Q: The target is a single-stranded DNA-binding protein from an unclassified Holdemania, possibly just one domain: MINTVICSGKIGTDLIYNKTAKGDSYAFLKLAVPKRYLGDENRNTHVLIQFNCYGKVADNAFEYAVKGDFCEVQGHVDLDRKRGIMLVADSIRFVSGSRREPADKLGGEEFKGVDDYE

The starting minibinder is: SGEEEIEDMLAGRQRQNNAFMRAYNEAEENGASDEEVERLLDEIERYDKAFMPRLFAAINAAQ

A model of the two together, with the target as the first chain:
């Protein structure tokens, strides 16, 4: 049985991350994914989607996600009774150098701009 | 209950997130400038940054 969603795009916001007192990690990853048109209009528009990230996937996103960088996400669809359709990230490949460098390895700490060509 | 409160918080946040995603798509479809799109992304980011600590306070209190 297959339940897979695969998206690539630009990370649209800083990673929204937190960890419970018991050590359970959670993150929201906002991804601007190219919109697909069936017409011949060559539009460069995007849809903003959210992947929910848990555990080690969230921790890796916290370490590596940089606003403005590209990443590739493989996940699956879930359904919550109150929230409706949800996307859950299973693995994320971060494309380094898409903005020249990672701005912040700590993602959820709210500071960016690490530049290592001193 | 603490669990019910968490579920209600997530549902309310999801309604707002859906509205943000719609606004993003409409802005892109209407030819919004890069600056306009970035302002919307900043607003989305601020909302979630304010939301996440409240969610986790509720989660931790319920454990």
């Amino acid at each position: 049985m297959i339940n897979t969603v695969i998206c690539s795009g630009k990370i649209g916001t800083d990673l929204i991350y937190n960890k419970t007192a018991k050590g359970d990690s959670y993150a929201f990853l906002k991804l601007a994914v190219p919109k697909r048109y069936l017409g011949d209009e060559n539009r460069n528009t995007h849809v903003l989607i959210q992947f929910n990230c848990y555990g080690k996937v969230a921790d890796n996103a916290f370490e590596y996600a940089v606003k403005g960088d590209f990443c590739e996400v493989q996940g699956h669809v879930d359904l919550d009774r109150k929230r409706g359709i949800m996307l859950v990230a299973d693995s994320i490949r971060f494309v380094s150098g898409s903005r020249r460098e990672p701005a912040d390895k700590l993602g959820g700490e709210e500071f960016k701009g690490v530049d290592d060509y001193e | 209950s603490g669990e019910e409160e968490i579920e209600d918080m997530l549902a309310g946040r999801q309604r707002q997130n859906n509205a943000f995603m719609r606004a993003y798509n409409e802005a892109e479809e209407n030819g919004a400038s890069d600056e306009e799109v970035e302002r919307l992304l900043d607003e989305i980011e601020r909302y979630d940054k304010a939301f996440m600590p409240r969610l986790f306070a509720a989660i931790n209190a319920a454990q």

Where do they meet?

A: Two binder helices cover target strands bearing Ile16, Tyr26, Phe28 and Leu48, with target Lys30, Lys35, Lys67, Lys82 and Arg83 offering positive charge. Every structure here, and every gain, loss or tie, is a computed estimate, not a measurement.

Q: The starting binder is the working design for now. Is p.Gln14Asn + p.Phe51Leu likely to make it stickier?

A: No, likely less sticky. Binder Asn14 adds a hydrogen bond to target Arg83's backbone, but Leu51 gives up a faint contact with target Phe28. Shortening both side chains may leave the interface less filled.

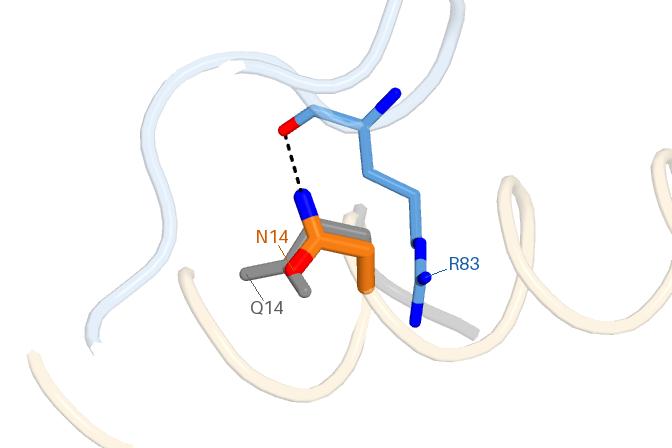
p.Gln14Asn beside target Arg83, with the old side chain gray, the new orange and target residues blue. Only one of the repeated predictions is pictured each time, with dashes for its possible hydrogen bonds; the text counts only contacts that most of the models share.

Q: Against the working design, does p.Met21Arg + p.Phe51His improve binding?

A: No, predicted binding declines sharply, and no reliable complex emerges. Binder Met21 originally rests against target Leu48 and Ile49, greasy neighbours that probably suit a charged arginine poorly.

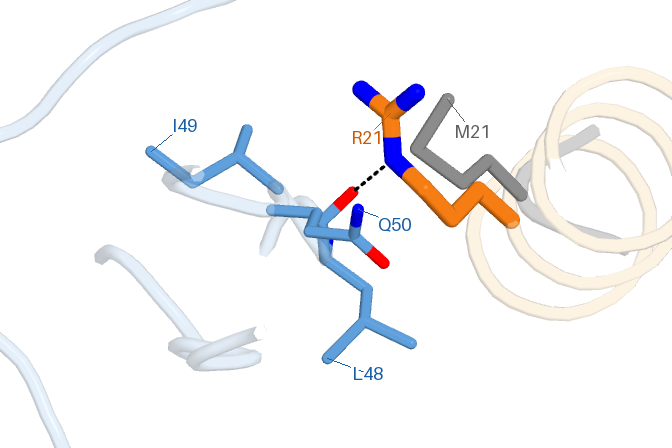
p.Met21Arg with target Leu48, Ile49 and Gln50.

Q: Tell me whether p.Glu45Lys + p.Leu55Met affects binding.

A: It seems to: predicted binding weakens greatly, leaving the placement uncertain. Binder Glu45 sits near target Asp14 but forms a salt bridge with target Lys67, which lysine would turn into repulsion. Binder Leu55 has no lasting contact to lose.

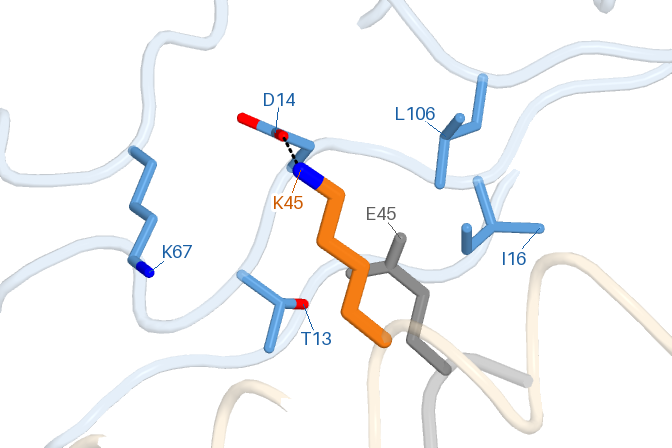
p.Glu45Lys with target Thr13, Asp14 and Lys67.

Q: How does p.Arg13Phe + p.Leu55Trp alter recognition of the target?

A: Predicted recognition improves, and this becomes the working design. Binder Phe13 meets target Ile16 and Phe28, sacrificing arginine's hydrogen bond to target Gln50 but removing a positive charge beside target Lys30. Binder Trp55 spreads across target Ile16, Asn18, Tyr26 and Phe28. Both rings plausibly suit this largely hydrophobic patch.

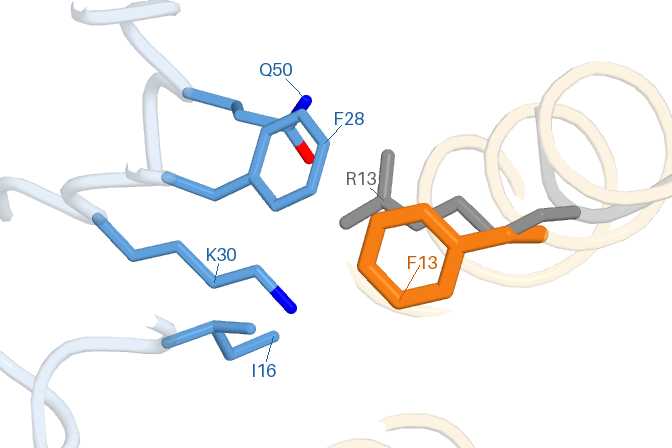
p.Arg13Phe with target Ile16, Phe28, Lys30 and Gln50.

Q: Is p.Glu28Asp + p.Asp48Met likely to make the binder stickier?

A: No, likely far less sticky. The shorter binder Asp28 keeps a hydrogen bond to target His46's backbone but loses the one to its ring. Binder Met48 reaches target Phe28, yet forfeits the salt bridge to target Lys30, possibly the costlier loss.

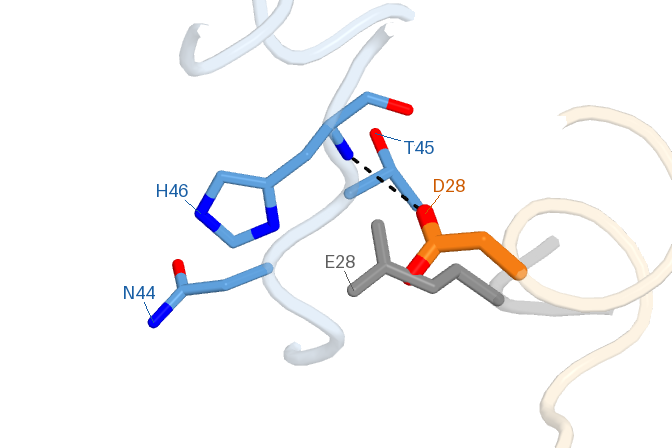
p.Glu28Asp with target Thr45 and His46.

Q: Does p.Ala11Asn + p.Glu28Asp + p.Glu29Arg + p.Asp42Asn bind better than the working design?

A: No, predicted binding drops steeply, with no dependable arrangement. The replacements remove the acids pairing binder positions 29 and 42 with target Lys35 and Lys67. Arginine near Lys35 may add repulsion, though no single culprit is isolated.

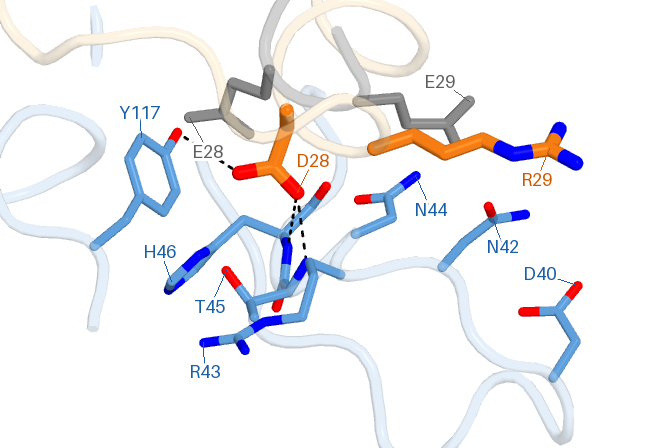
p.Glu28Asp + p.Glu29Arg with target Arg43, Thr45 and His46.

Q: Does p.Glu4Ile + p.Phe13Ile + p.Glu38Asp + p.Ile59Gln affect binding?

A: It seems to: modelled binding weakens greatly and the binder shifts. All the replaced positions disengage, losing salt bridges to target Lys82 and Lys67 and contacts with target Ile16, Phe28 and Thr20.

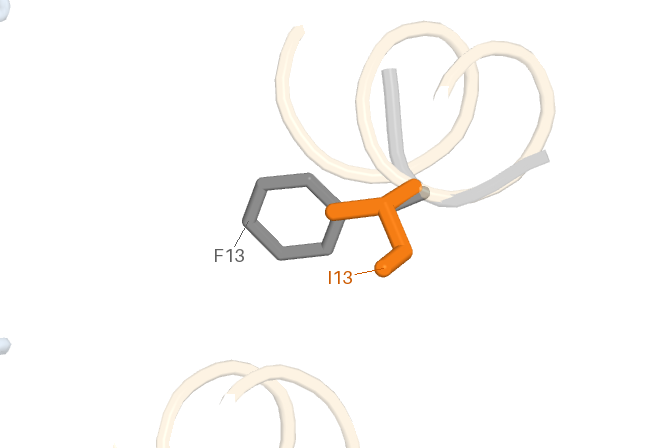
p.Phe13Ile, with the old binder laid onto the new pose and no target residue close enough to draw.

Q: How does p.Leu10Gln + p.Glu29Asp + p.Trp55Leu + p.Ile59Arg alter recognition?

A: Predicted recognition worsens. Binder Asp29 still pairs with target Lys35, but Gln10 leaves target Phe28, Leu55 merely grazes target Tyr26, and Arg59 loses target Thr20. Reduced hydrophobic coverage is a likely cause.

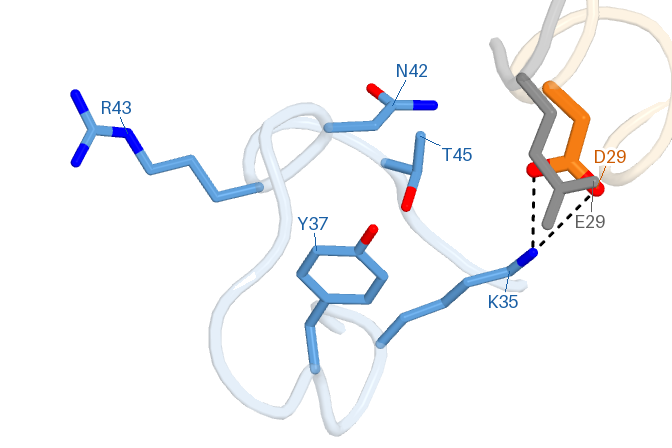
p.Glu29Asp with target Lys35, Tyr37 and Arg43.

Q: Is p.Phe13Ile + p.Trp55Leu likely to make the binder stickier?

A: No, likely less sticky. Binder Ile13 holds no persistent contact, and Leu55 only brushes target Phe28. Both remain hydrophobic, suggesting that this patch also needs the reach and breadth of rings.

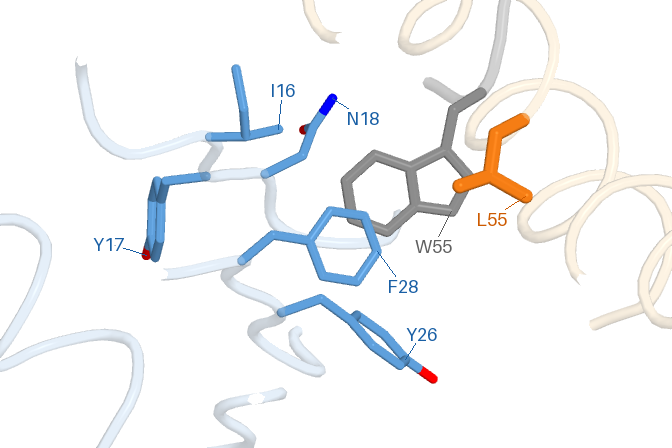
p.Trp55Leu with target Ile16, Asn18, Tyr26 and Phe28.

Q: Compared with the working design, does p.Glu28Ser + p.Glu29Gln + p.Trp55Met + p.Phe56Val improve binding?

A: No, predicted binding declines. Binder Ser28 retains only the hydrogen bond to target His46's backbone, and neutral Gln29 cannot form a salt bridge with target Lys35. Binder Met55 and Val56 just skim target Tyr26 and Asn18, respectively.

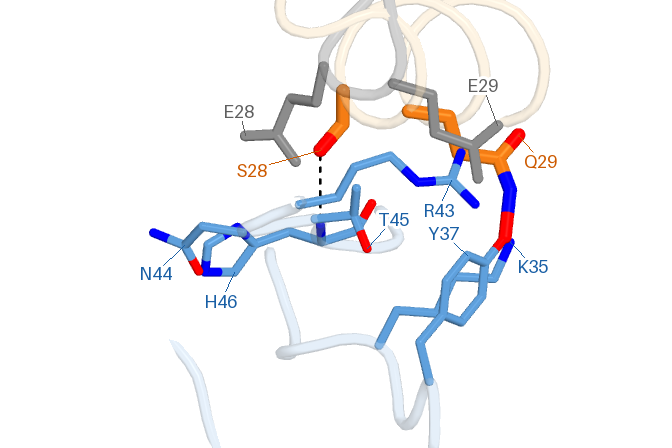
p.Glu28Ser + p.Glu29Gln with target Lys35, Thr45 and His46.

Q: Tell me whether p.Glu29Asp + p.Phe56Ser affects binding.

A: It seems to: predicted binding improves, so both replacements enter the working design. Binder Asp29 keeps the salt bridge to target Lys35 while dropping a hydrogen bond to target Tyr37. Binder Ser56 hydrogen-bonds to target Asn18, where phenylalanine only leaned against it, and may suit that amide better.

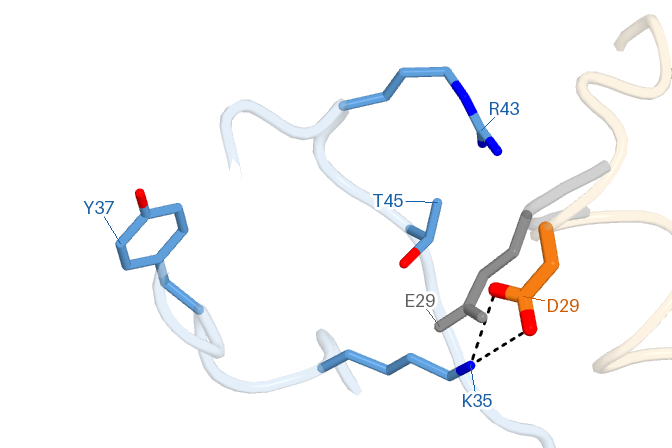
p.Glu29Asp with target Lys35 and Tyr37.

Q: How does p.Leu10Gln + p.Leu41Phe alter recognition?

A: Predicted recognition worsens markedly. Binder Phe41 adds target Thr13 to its neighbours, but polar Gln10 loosens leucine's hold on target Phe28 and Arg83. Binder Glu28 also loses contacts with target His46, so the damage may be widespread.

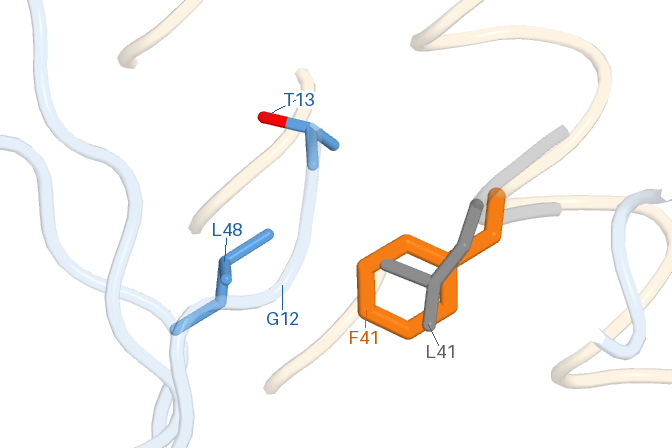
p.Leu41Phe with target Gly12, Thr13 and Leu48.

Q: Is p.Asn30Asp + p.Asp48Leu likely to make the binder stickier?

A: No, likely much less sticky, with no trustworthy complex. Binder Asn30 has no regular partner, whereas Asp48 pairs with target Lys30. As with methionine earlier, a hydrophobic replacement removes that salt bridge, suggesting the charge matters.

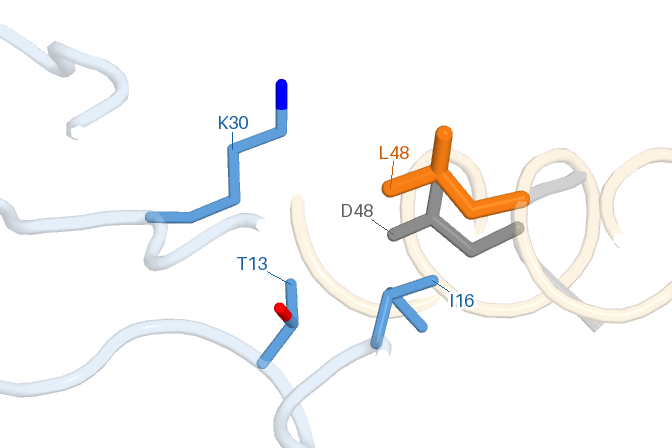
p.Asp48Leu with target Thr13, Ile16 and Lys30.

Q: Does p.Leu10Arg + p.Asn60Asp bind better than the working design?

A: No, predicted binding declines and the binder moves. Binder Asp60 gains a hydrogen bond to target Ala21's backbone, but Arg10 abandons target Phe28 and puts positive charge beside target Arg83, probably a poor exchange.

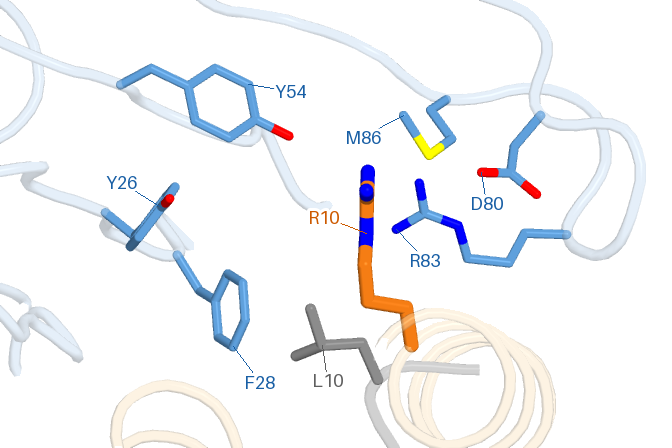
p.Leu10Arg with target Tyr26, Phe28 and Arg83.

Q: Does p.Asn17Glu + p.Asn60Trp affect binding?

A: It seems to: predicted binding weakens severely, without a credible placement. Binder Asn17 hydrogen-bonds to target Lys30 and Gln50, while Asn60 has no stable partner. Either larger replacement might fit badly; the contacts cannot say which.

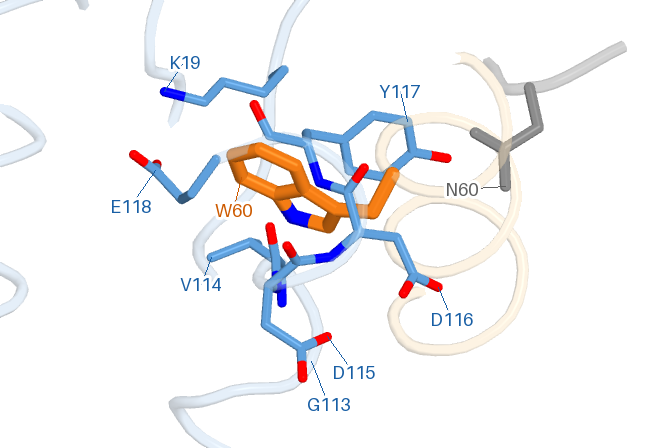
p.Asn60Trp laid onto the earlier design's pose, with target Lys19 and Gly113 through Glu118.

Q: How does p.Asp8Glu + p.Tyr24Arg alter recognition?

A: Predicted recognition worsens. Binder Glu8 preserves the salt bridge to target Lys82. Binder Arg24 hydrogen-bonds to target His46's backbone and still touches target Leu48, but loses tyrosine's snug fit against target His46 and Val47, the likelier cost.

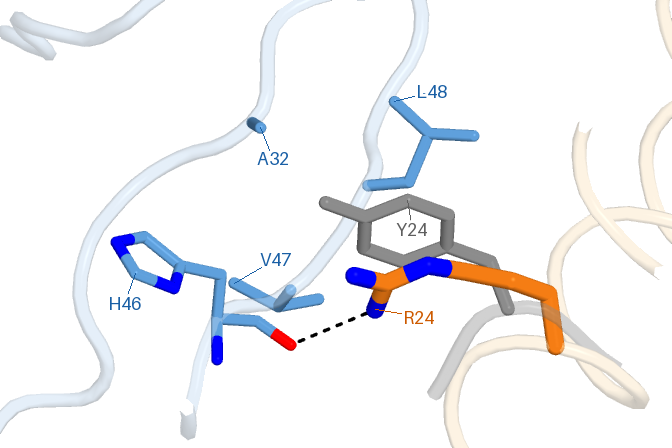
p.Tyr24Arg with target His46, Val47 and Leu48.

Q: Is p.Gln14Phe + p.Asn17Ser + p.Glu28Val + p.Leu41Phe likely to make the binder stickier?

A: Yes, likely stickier, and all are kept. Binder Phe14 trades a hydrogen bond for broad contact with target Phe28, Gln50, Asn52, Arg83 and Met86. Binder Ser17 still bonds to target Lys30, and Val28 touches target His46 without glutamate's hydrogen bonds. Binder Phe41 now meets target Thr13, Gly113 and Val114. Phe14's extra coverage is a plausible driver, but its effect is not isolated.

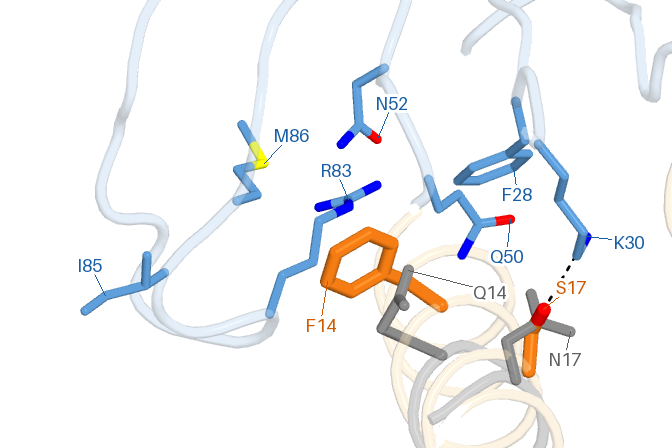
p.Gln14Phe + p.Asn17Ser with target Phe28, Lys30, Gln50, Arg83 and Met86.

Q: Which design is best overall?

A: That last one, predicted to bind far better than the start, with a confidently modelled interface: SGEEEIEDMLAGFFRQSNAFMRAYNEAVDNGASDEEVERLFDEIERYDKAFMPRWSAAINAAQ

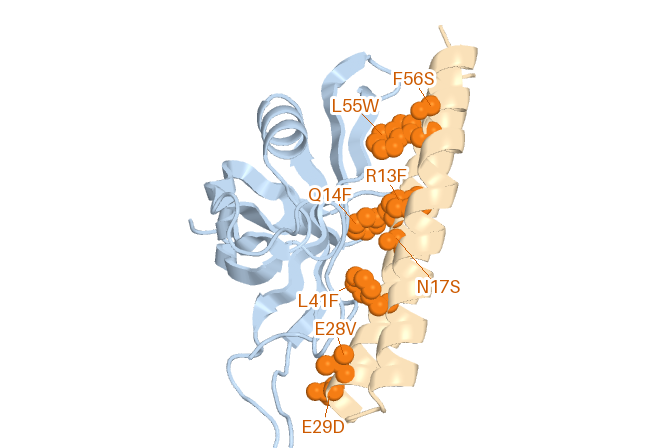
The final complex, target pale blue and binder pale orange, with side chains differing from the start as orange spheres.

Q: What does this target want from a binder?

A: The predictions favor aromatic rings at binder positions 13, 14 and 55, with leucine at 10, gathered around target Phe28. They also favor binder Met21 and Tyr24 over target Leu48, and small polar residues at binder positions 17 and 56 for target Lys30 and Asn18. Acids at binder positions 7, 8, 29, 45 and 48 pair with target Arg83, Lys82, Lys35, Lys67 and Lys30, respectively.

Designs fare worse in the predictions when they shrink the rings at 13 and 55, remove the acids at 29, 45 or 48, or put arginine at 10, 21 or 24. Because replacements always come in groups, each positional preference remains an inference.